Biochemist: The target is a cysteine hydrolase family protein from the Stutzerimonas stutzeri subgroup: MSLTTNLLHPQRTALLVIDMQRDFCALGGYADQAGMDVSRLRAPIPAIQALLDRARGLGMLVVHTREGHRPDISDLPDTKRRRAEATGAPIGSAGPLGRLLVSGGFGHDLIDELQPRAGEPV

The starting design is a 63-residue minibinder: MFTPERREEIRAAFKRAYPDLNVLMVGPDPETGRLRLYLAETREPVEVDLDASDPGLRARPVR

Predicted starting complex, target first:
Amino acid sequence: MSLTTNLLHPQRTALLVIDMQRDFCALGGYADQAGMDVSRLRAPIPAIQALLDRARGLGMLVVHTREGHRPDISDLPDTKRRRAEATGAPIGSAGPLGRLLVSGGFGHDLIDELQPRAGEPV
Amino acid sequence: MFTPERREEIRAAFKRAYPDLNVLMVGPDPETGRLRLYLAETREPVEVDLDASDPGLRARPVR
């Protein structure tokens, strides 16, 4: 079966680094509390670092995102709330890294290994 | 987290701000322990060649 290869031109391509936060990639964060395997979530970090080096060397736009909810969790949809509760890790509840998936908390921040550079939007 | 729903949310927001850019996404995916990138235009997982000799990033589907 033949695979199609696309050349992504650096001046017309952005790399989005999505939600590489302590809440997902550190022990004690949301993913850990929900029973996910943090080592699996962290395993691609060296490859992501290499990808970032290449993208930055090509002059590509790099954007970082963070997932999180207001401290009063008024912006949390019912379906998302129920899913997290079903895992035993309610969003907004207290955990070792602070309240799970709450904006401004320690767990909400990007991991040290993948910090944005100056000029990269977050 | 790097779920299909989250990817679409980010794609939609980014395309509103930058409608002409291709979007390559990466994030914490509990399904694998390997780098998995998604190209927003195809909504498909891709692999990217990091060969420094290329003038850009070569992406191919992973299916």

Where does it sit?

Structural biologist: The binder's first strand pairs with the target's backbone from Arg12 to Ile18, and its fourth with target Asn6 and Leu8. Its helix covers target Leu16 and Ile18. Every structure and outcome here is computed rather than measured, and may be mistaken.

Biochemist: The first round is Gly56→Ala, in a binder loop grazing target Leu7 and Pro10. Would it hurt binding?

Structural biologist: No real effect is predicted, so the start remains the running best. Alanine rests against target Leu7, apparently adding little.

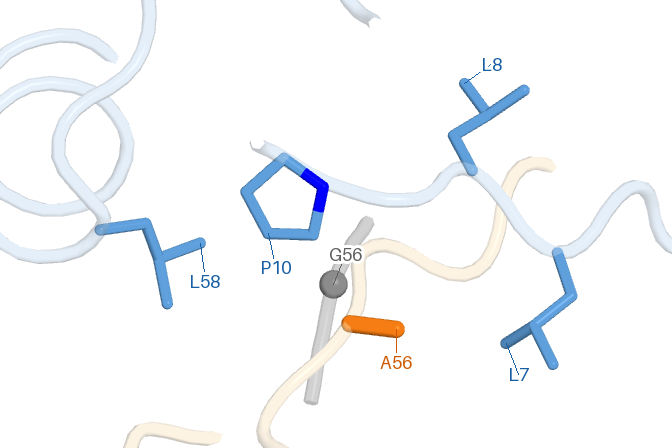
Gly56→Ala near target Leu7, Leu8 and Pro10, with the old side chain gray, the new orange and target residues blue. Here and below, any dashes link polar atoms that lie close in one sampled model; some don't hold up in repeat predictions, and the text doesn't count them.

Biochemist: Loop residue Ala52 hydrogen-bonds through its backbone to target Arg54. Would Ala52→Ser tighten or loosen the grip?

Structural biologist: Neither, as modelled, so it isn't kept. Serine makes the same bond, which needs no particular side chain.

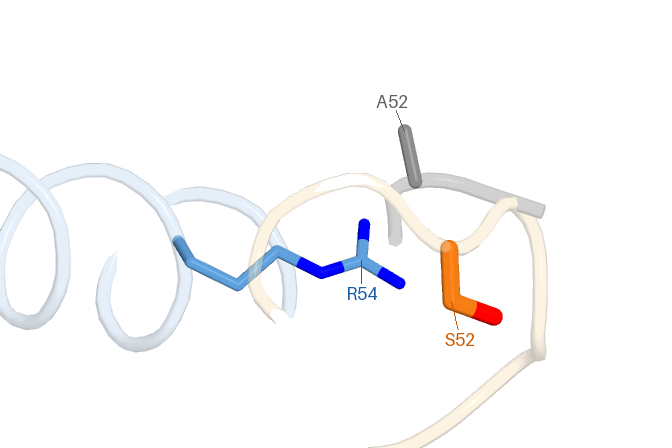
Ala52→Ser beside target Arg54.

Biochemist: On the binder's second strand, Arg34 skims target Pro44 and Leu37 leans on target Leu51. Do Arg34→Glu and Leu37→Val, with Gly56→Ala, sacrifice strength?

Structural biologist: No, predicted strength improves, making this the running best. Ala56 meets target Leu7, while Glu34 and Val37 hardly reach the target. The contacts don't explain the gain, and Gly56→Ala alone is neutral.

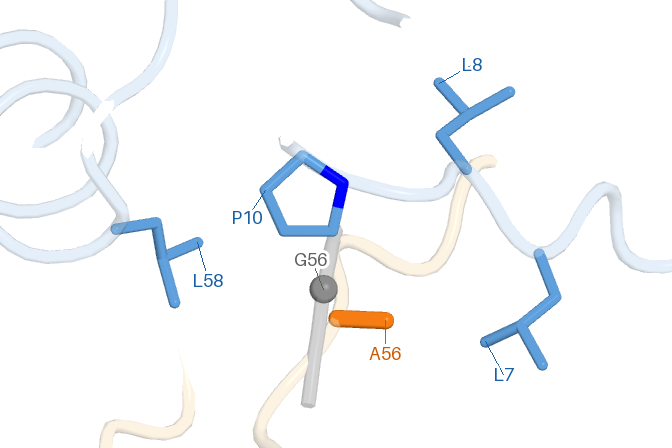
Gly56→Ala with target Leu7, Leu8, Pro10 and Leu58.

Biochemist: Helix residue Arg6 salt-bridges target Asp19, and Pro30 brushes target Met36. On the fourth strand, Arg58 touches target Thr5 and Leu7, and Ala59 pairs with target Asn6. Should Arg6→Asn, Pro30→Tyr, Arg58→Phe and Ala59→Asn go into affinity maturation?

Structural biologist: No; they are predicted to undermine binding severely. Tyr30 reaches target Met36 and Leu41, and Phe58 target Leu8, but neither asparagine holds a contact. Losing both salt bridge and strand pairing probably outweighs the added packing.

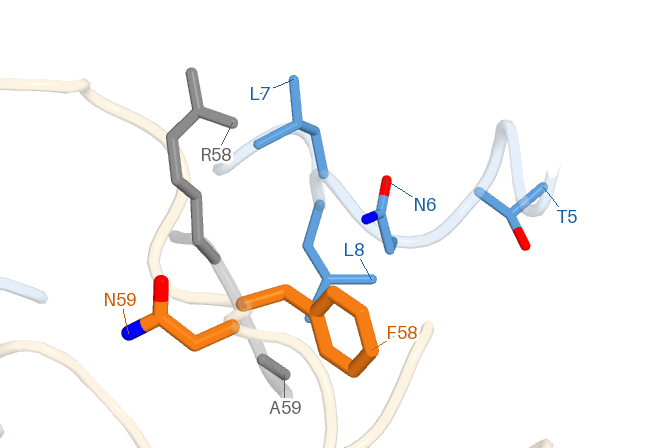
Arg58→Phe and Ala59→Asn along target Thr5 to Leu8.

Biochemist: Would Ala56→Pro, against target Leu7, hurt how the binder sticks?

Structural biologist: No, the prediction hardly moves, and alanine stays. Proline keeps that contact, suggesting the loop tolerates its rigid ring.

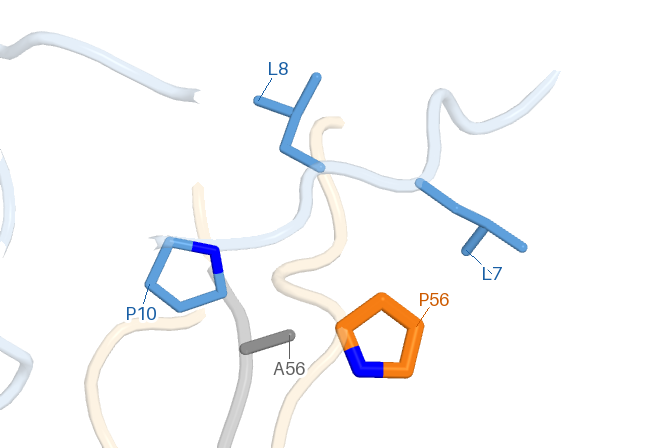
Ala56→Pro near target Leu7, Leu8 and Pro10.

Biochemist: Binder Asn22 pairs with target Arg12 and Ala14. Would Asn22→Val, with Arg6→Phe at the salt bridge and Ala56→Arg beside target Leu7, tighten or loosen the grip?

Structural biologist: Loosen it, by prediction. Phe6 lies against target Ile18 and Asp19 but offers no charge. Val22 keeps the pairing but loses a side-chain hydrogen bond to target Arg12's backbone, and Arg56 makes only glancing contact. The lost polar bonds may be responsible.

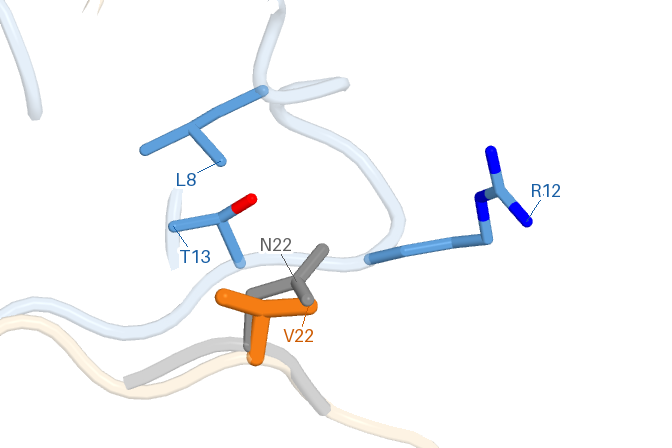
Asn22→Val with target Leu8, Arg12 and Thr13.

Biochemist: Binder Pro28 sits against target Met20, Leu41 and Pro44, and binder Leu50 against target Ala50 and Leu51. Do Pro28→Leu and Leu50→Ile, plus Glu34→Lys near target Pro44 and Ala59→Met at target Asn6, sacrifice strength?

Structural biologist: Yes, computed strength falls. Leu28 trades target Pro44 for Cys25, while the other three largely preserve their contacts. Losing proline's rigidity or reversing the charge at 34 could matter.

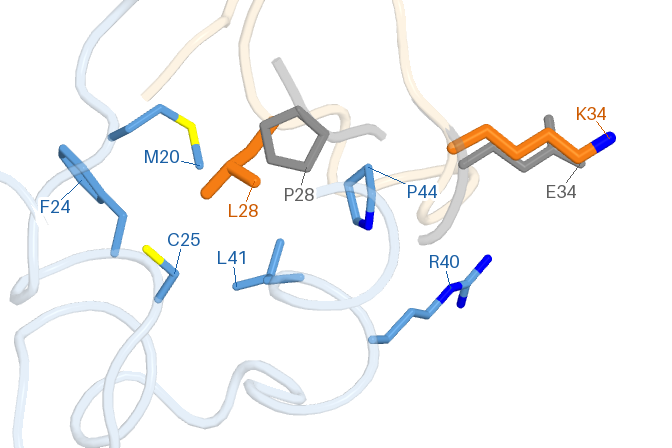
Pro28→Leu and Glu34→Lys near target Met20, Cys25, Leu41 and Pro44.

Biochemist: Binder Ala17 has no steady partner, Leu21 touches target Arg12, Met25 covers target Leu16 and Ile18, and Val48 meets target Leu51. Should Ala17→Arg, Leu21→Ile, Met25→Leu and Val48→Ile go forward?

Structural biologist: Yes; they boost predicted binding and give the new running best. Ile21 spreads across target Arg12, Thr13 and Ala14. Binder Leu25 and Ile48 keep their partners, and Arg17 stays free. A closer hydrophobic fit is plausible, though no swap is isolated.

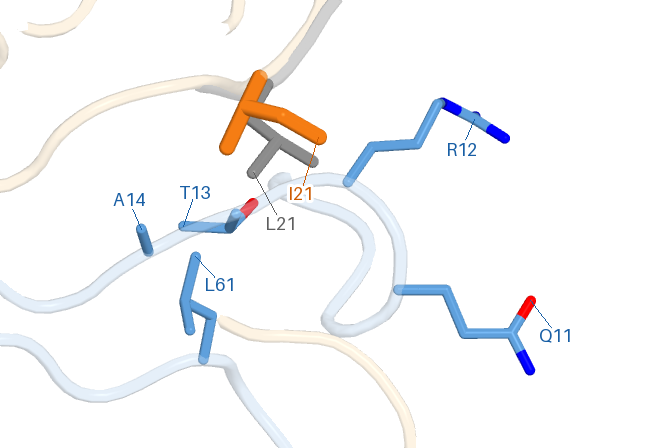
Leu21→Ile beside target Arg12, Thr13 and Ala14.

Biochemist: Binder Asp20 grazes target Arg12, and Leu57 nestles among target Leu8, Leu58 and Met60. Would Asp20→Asn and Leu57→Phe hurt, alongside Arg6→Lys at the salt bridge and Ile21→Gln in that newly packed loop?

Structural biologist: Yes, they're predicted to hurt. Lys6 retains the bridge but loses arginine's hydrogen bond to target Arg66's backbone. Gln21 exchanges some packing for a bond to target Thr13, Phe57 reaches target Arg54 and Ala55, and Asn20 changes little. Charge alone may not replace arginine, but any of these could contribute.

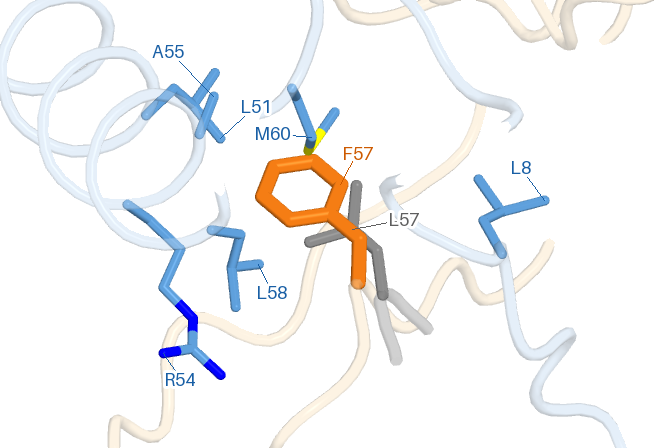
Leu57→Phe among target Leu8, Arg54, Leu58 and Met60.

Biochemist: Binder Ile10 touches target Ile18 and Thr65, Leu35 lines the target helix from Pro44 to Leu51, and Leu39 meets target Asn6 and Leu8. Would Ile10→Leu, Leu35→Arg and Leu39→Asp, with Ala52→Ser near target Arg54, tighten or loosen things?

Structural biologist: Loosen them greatly, as modelled. Arg35 retains only target Ala47 and Asp39 disengages, while Leu10 keeps its partners and Ser52 bonds to target Arg54. Putting charges into hydrophobic packing is the likely cost.

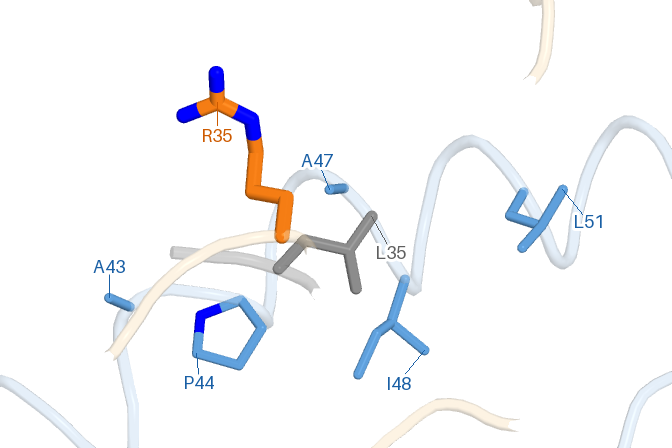
Leu35→Arg against target Pro44, Ala47, Ile48 and Leu51.

Biochemist: Binder Pro61 rests on target Leu3 and Thr4. Does Pro61→Arg sacrifice strength, together with Glu34→Arg and Ala52→Asp, which skim target Pro44 and Arg54?

Structural biologist: Yes, predicted strength drops, despite new backbone bonds from Arg61 to target Thr4 and Asp52 to target Arg54. Arg34 remains peripheral. The contacts give no clear cause, although a positive charge at 34 again accompanies a loss.

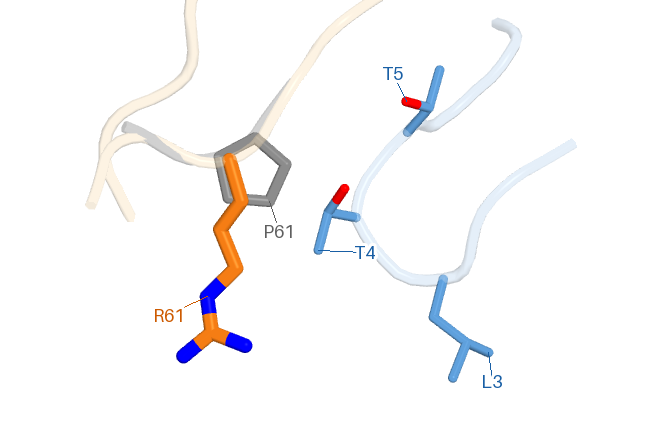
Pro61→Arg beside target Leu3, Thr4 and Thr5.

Biochemist: Loop residue Glu31 bonds through its backbone to target Arg40. Should Glu31→Asp enter affinity maturation?

Structural biologist: Optional; computed binding seems unaffected, and glutamate stays. The bond survives, presumably indifferent to side-chain length.

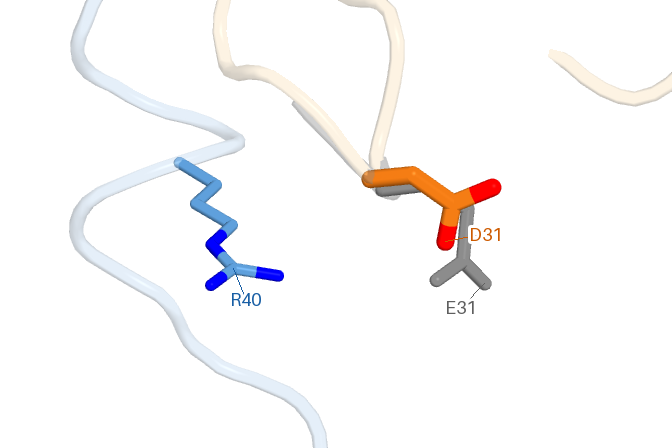
Glu31→Asp beside target Arg40.

Biochemist: Would Glu44→Ala hurt, where the binder's third strand just brushes target Leu3?

Structural biologist: No real effect is expected, so the running best stands. Alanine loses that faint contact, which seems dispensable.

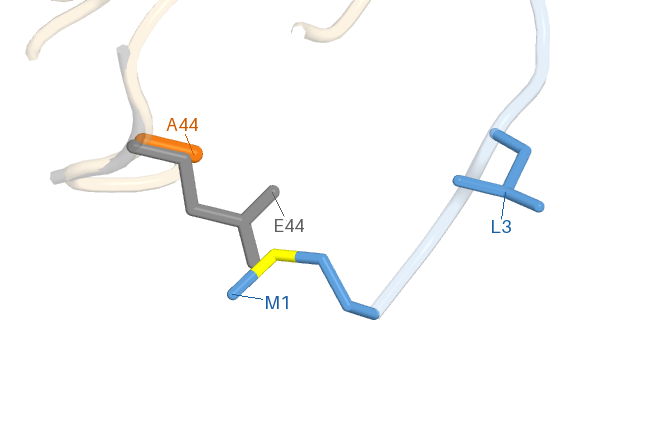
Glu44→Ala near target Met1 and Leu3.

Biochemist: Helix residue Phe14 covers target Ala14, Leu16 and Leu61, and binder Thr32 grazes target Arg40. Would Phe14→Leu and Thr32→Gln, with Asn22→Ile and Leu57→Ile on the paired strands, tighten or loosen the grip?

Structural biologist: Loosen it sharply, the prediction says. Leu14 reaches only target Leu16, Ile22 loses the side-chain bond to target Arg12, and Ile57 stops packing against target Leu8. Gln32 stays marginal. Backbone pairing persists, which points to poorer side-chain fit.

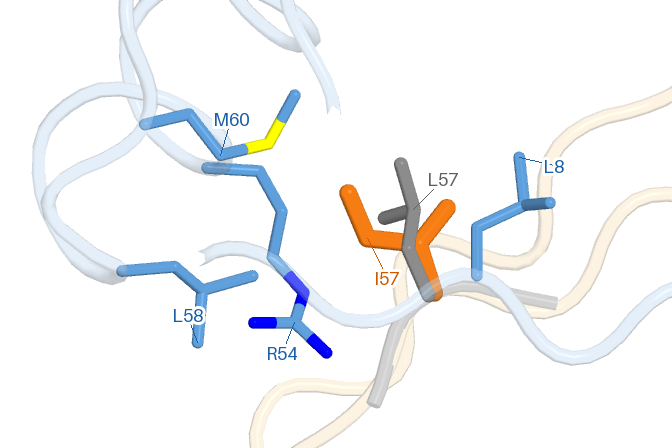
Leu57→Ile among target Leu8, Leu58 and Met60.

Biochemist: Pro45, on the binder's third strand, has no lasting target contact. Does Pro45→Phe sacrifice strength?

Structural biologist: No, predicted strength improves, and this becomes the running best. Phenylalanine has no steady partner either, so contacts don't explain it. Perhaps restoring the backbone NH that proline lacks steadies the strand.

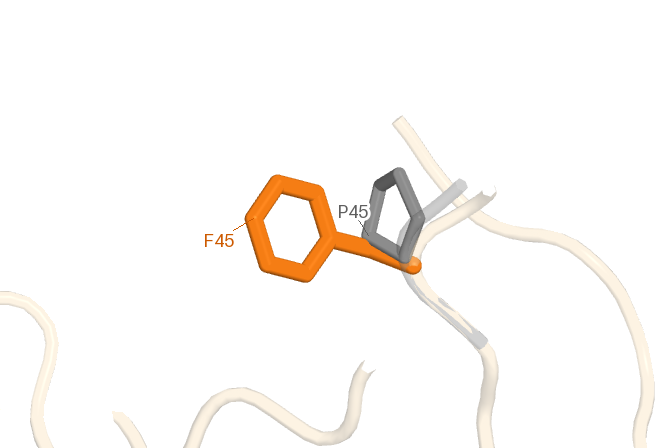
Pro45→Phe, with no target residue close enough to draw.

Biochemist: Binder Leu24 lies against target Leu8, Thr13 and Leu15. Should Leu24→Asp go forward, with Ile21→Thr at target Arg12 and Ala56→Ser near target Pro10?

Structural biologist: No; modelled binding suffers badly. Asp24 keeps its backbone bonds but loses both target leucines, Thr21 lets go of target Arg12, and Ser56 only skims target Arg54. A carboxylate in that greasy patch is the likeliest culprit.

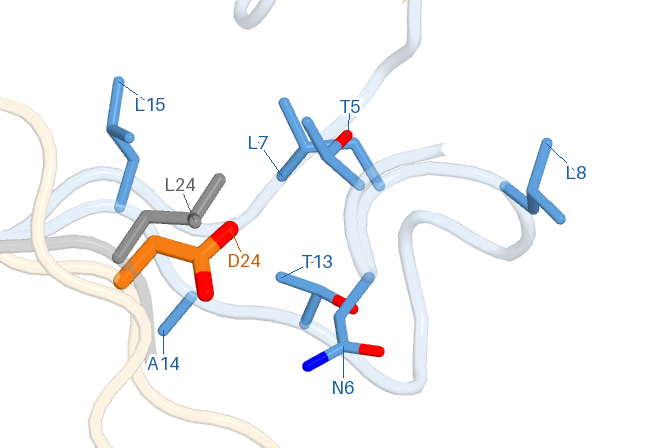
Leu24→Asp near target Leu8, Thr13 and Leu15.

Biochemist: On this running best, would Glu31→Asp hurt, at the backbone bond to target Arg40?

Structural biologist: No, again no real effect is predicted, and it isn't kept. The bond persists, probably because only the backbone is involved.

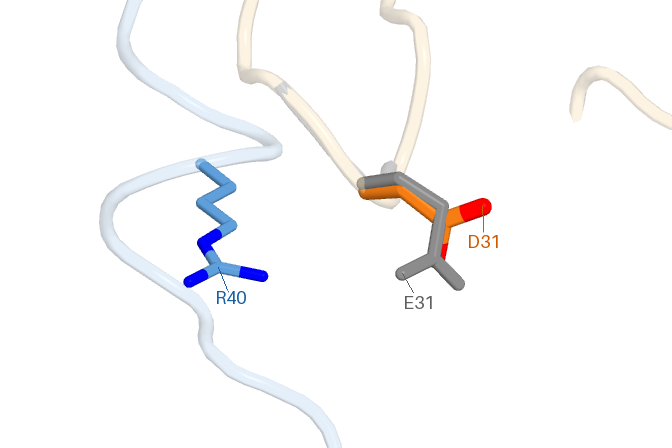
Glu31→Asp with target Arg40.

Biochemist: Which design comes out best overall?

Structural biologist: The one carrying Ala17→Arg, Leu21→Ile, Met25→Leu, Arg34→Glu, Leu37→Val, Pro45→Phe, Val48→Ile and Gly56→Ala. It is predicted to bind far better than the start, with a confidently modelled interface: MFTPERREEIRAAFKRRYPDINVLLVGPDPETGELRVYLAETREFVEIDLDASDPALRARPVR

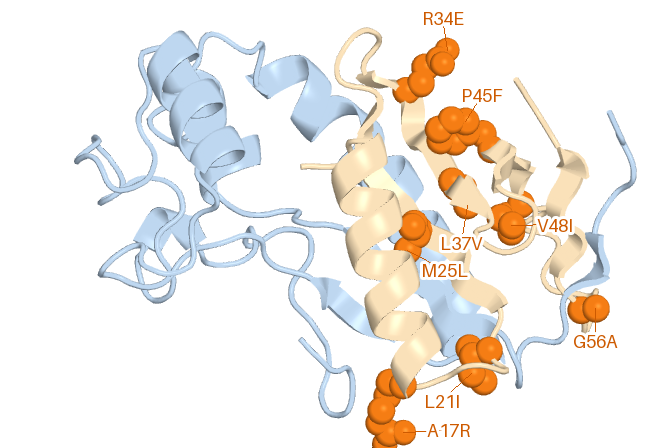
The final complex, with the target pale blue, the binder pale orange and side chains that differ from the start as orange spheres.

Biochemist: So what does this target want from a binder?

Structural biologist: The predictions favor two paired strands, through binder positions 22, 24 and 26 and through 57 and 59, surrounded by hydrophobic side chains. On the binder, that means aromatic Phe14, leucines at 24, 25, 35, 39 and 57, isoleucines at 21 and 48, and Pro28. They also favor two polar anchors: Arg6 for target Asp19 and Arg66, and Asn22 for target Arg12's backbone. Most of this evidence comes from grouped swaps; only Phe45, away from the interface, shows a gain by itself.

Binder loop positions 31, 52 and 56 tolerate modest changes. The predictions argue against charges at 24, 35 or 39, shrinking Phe14, replacing either polar anchor, or breaking the strand pairing at 59.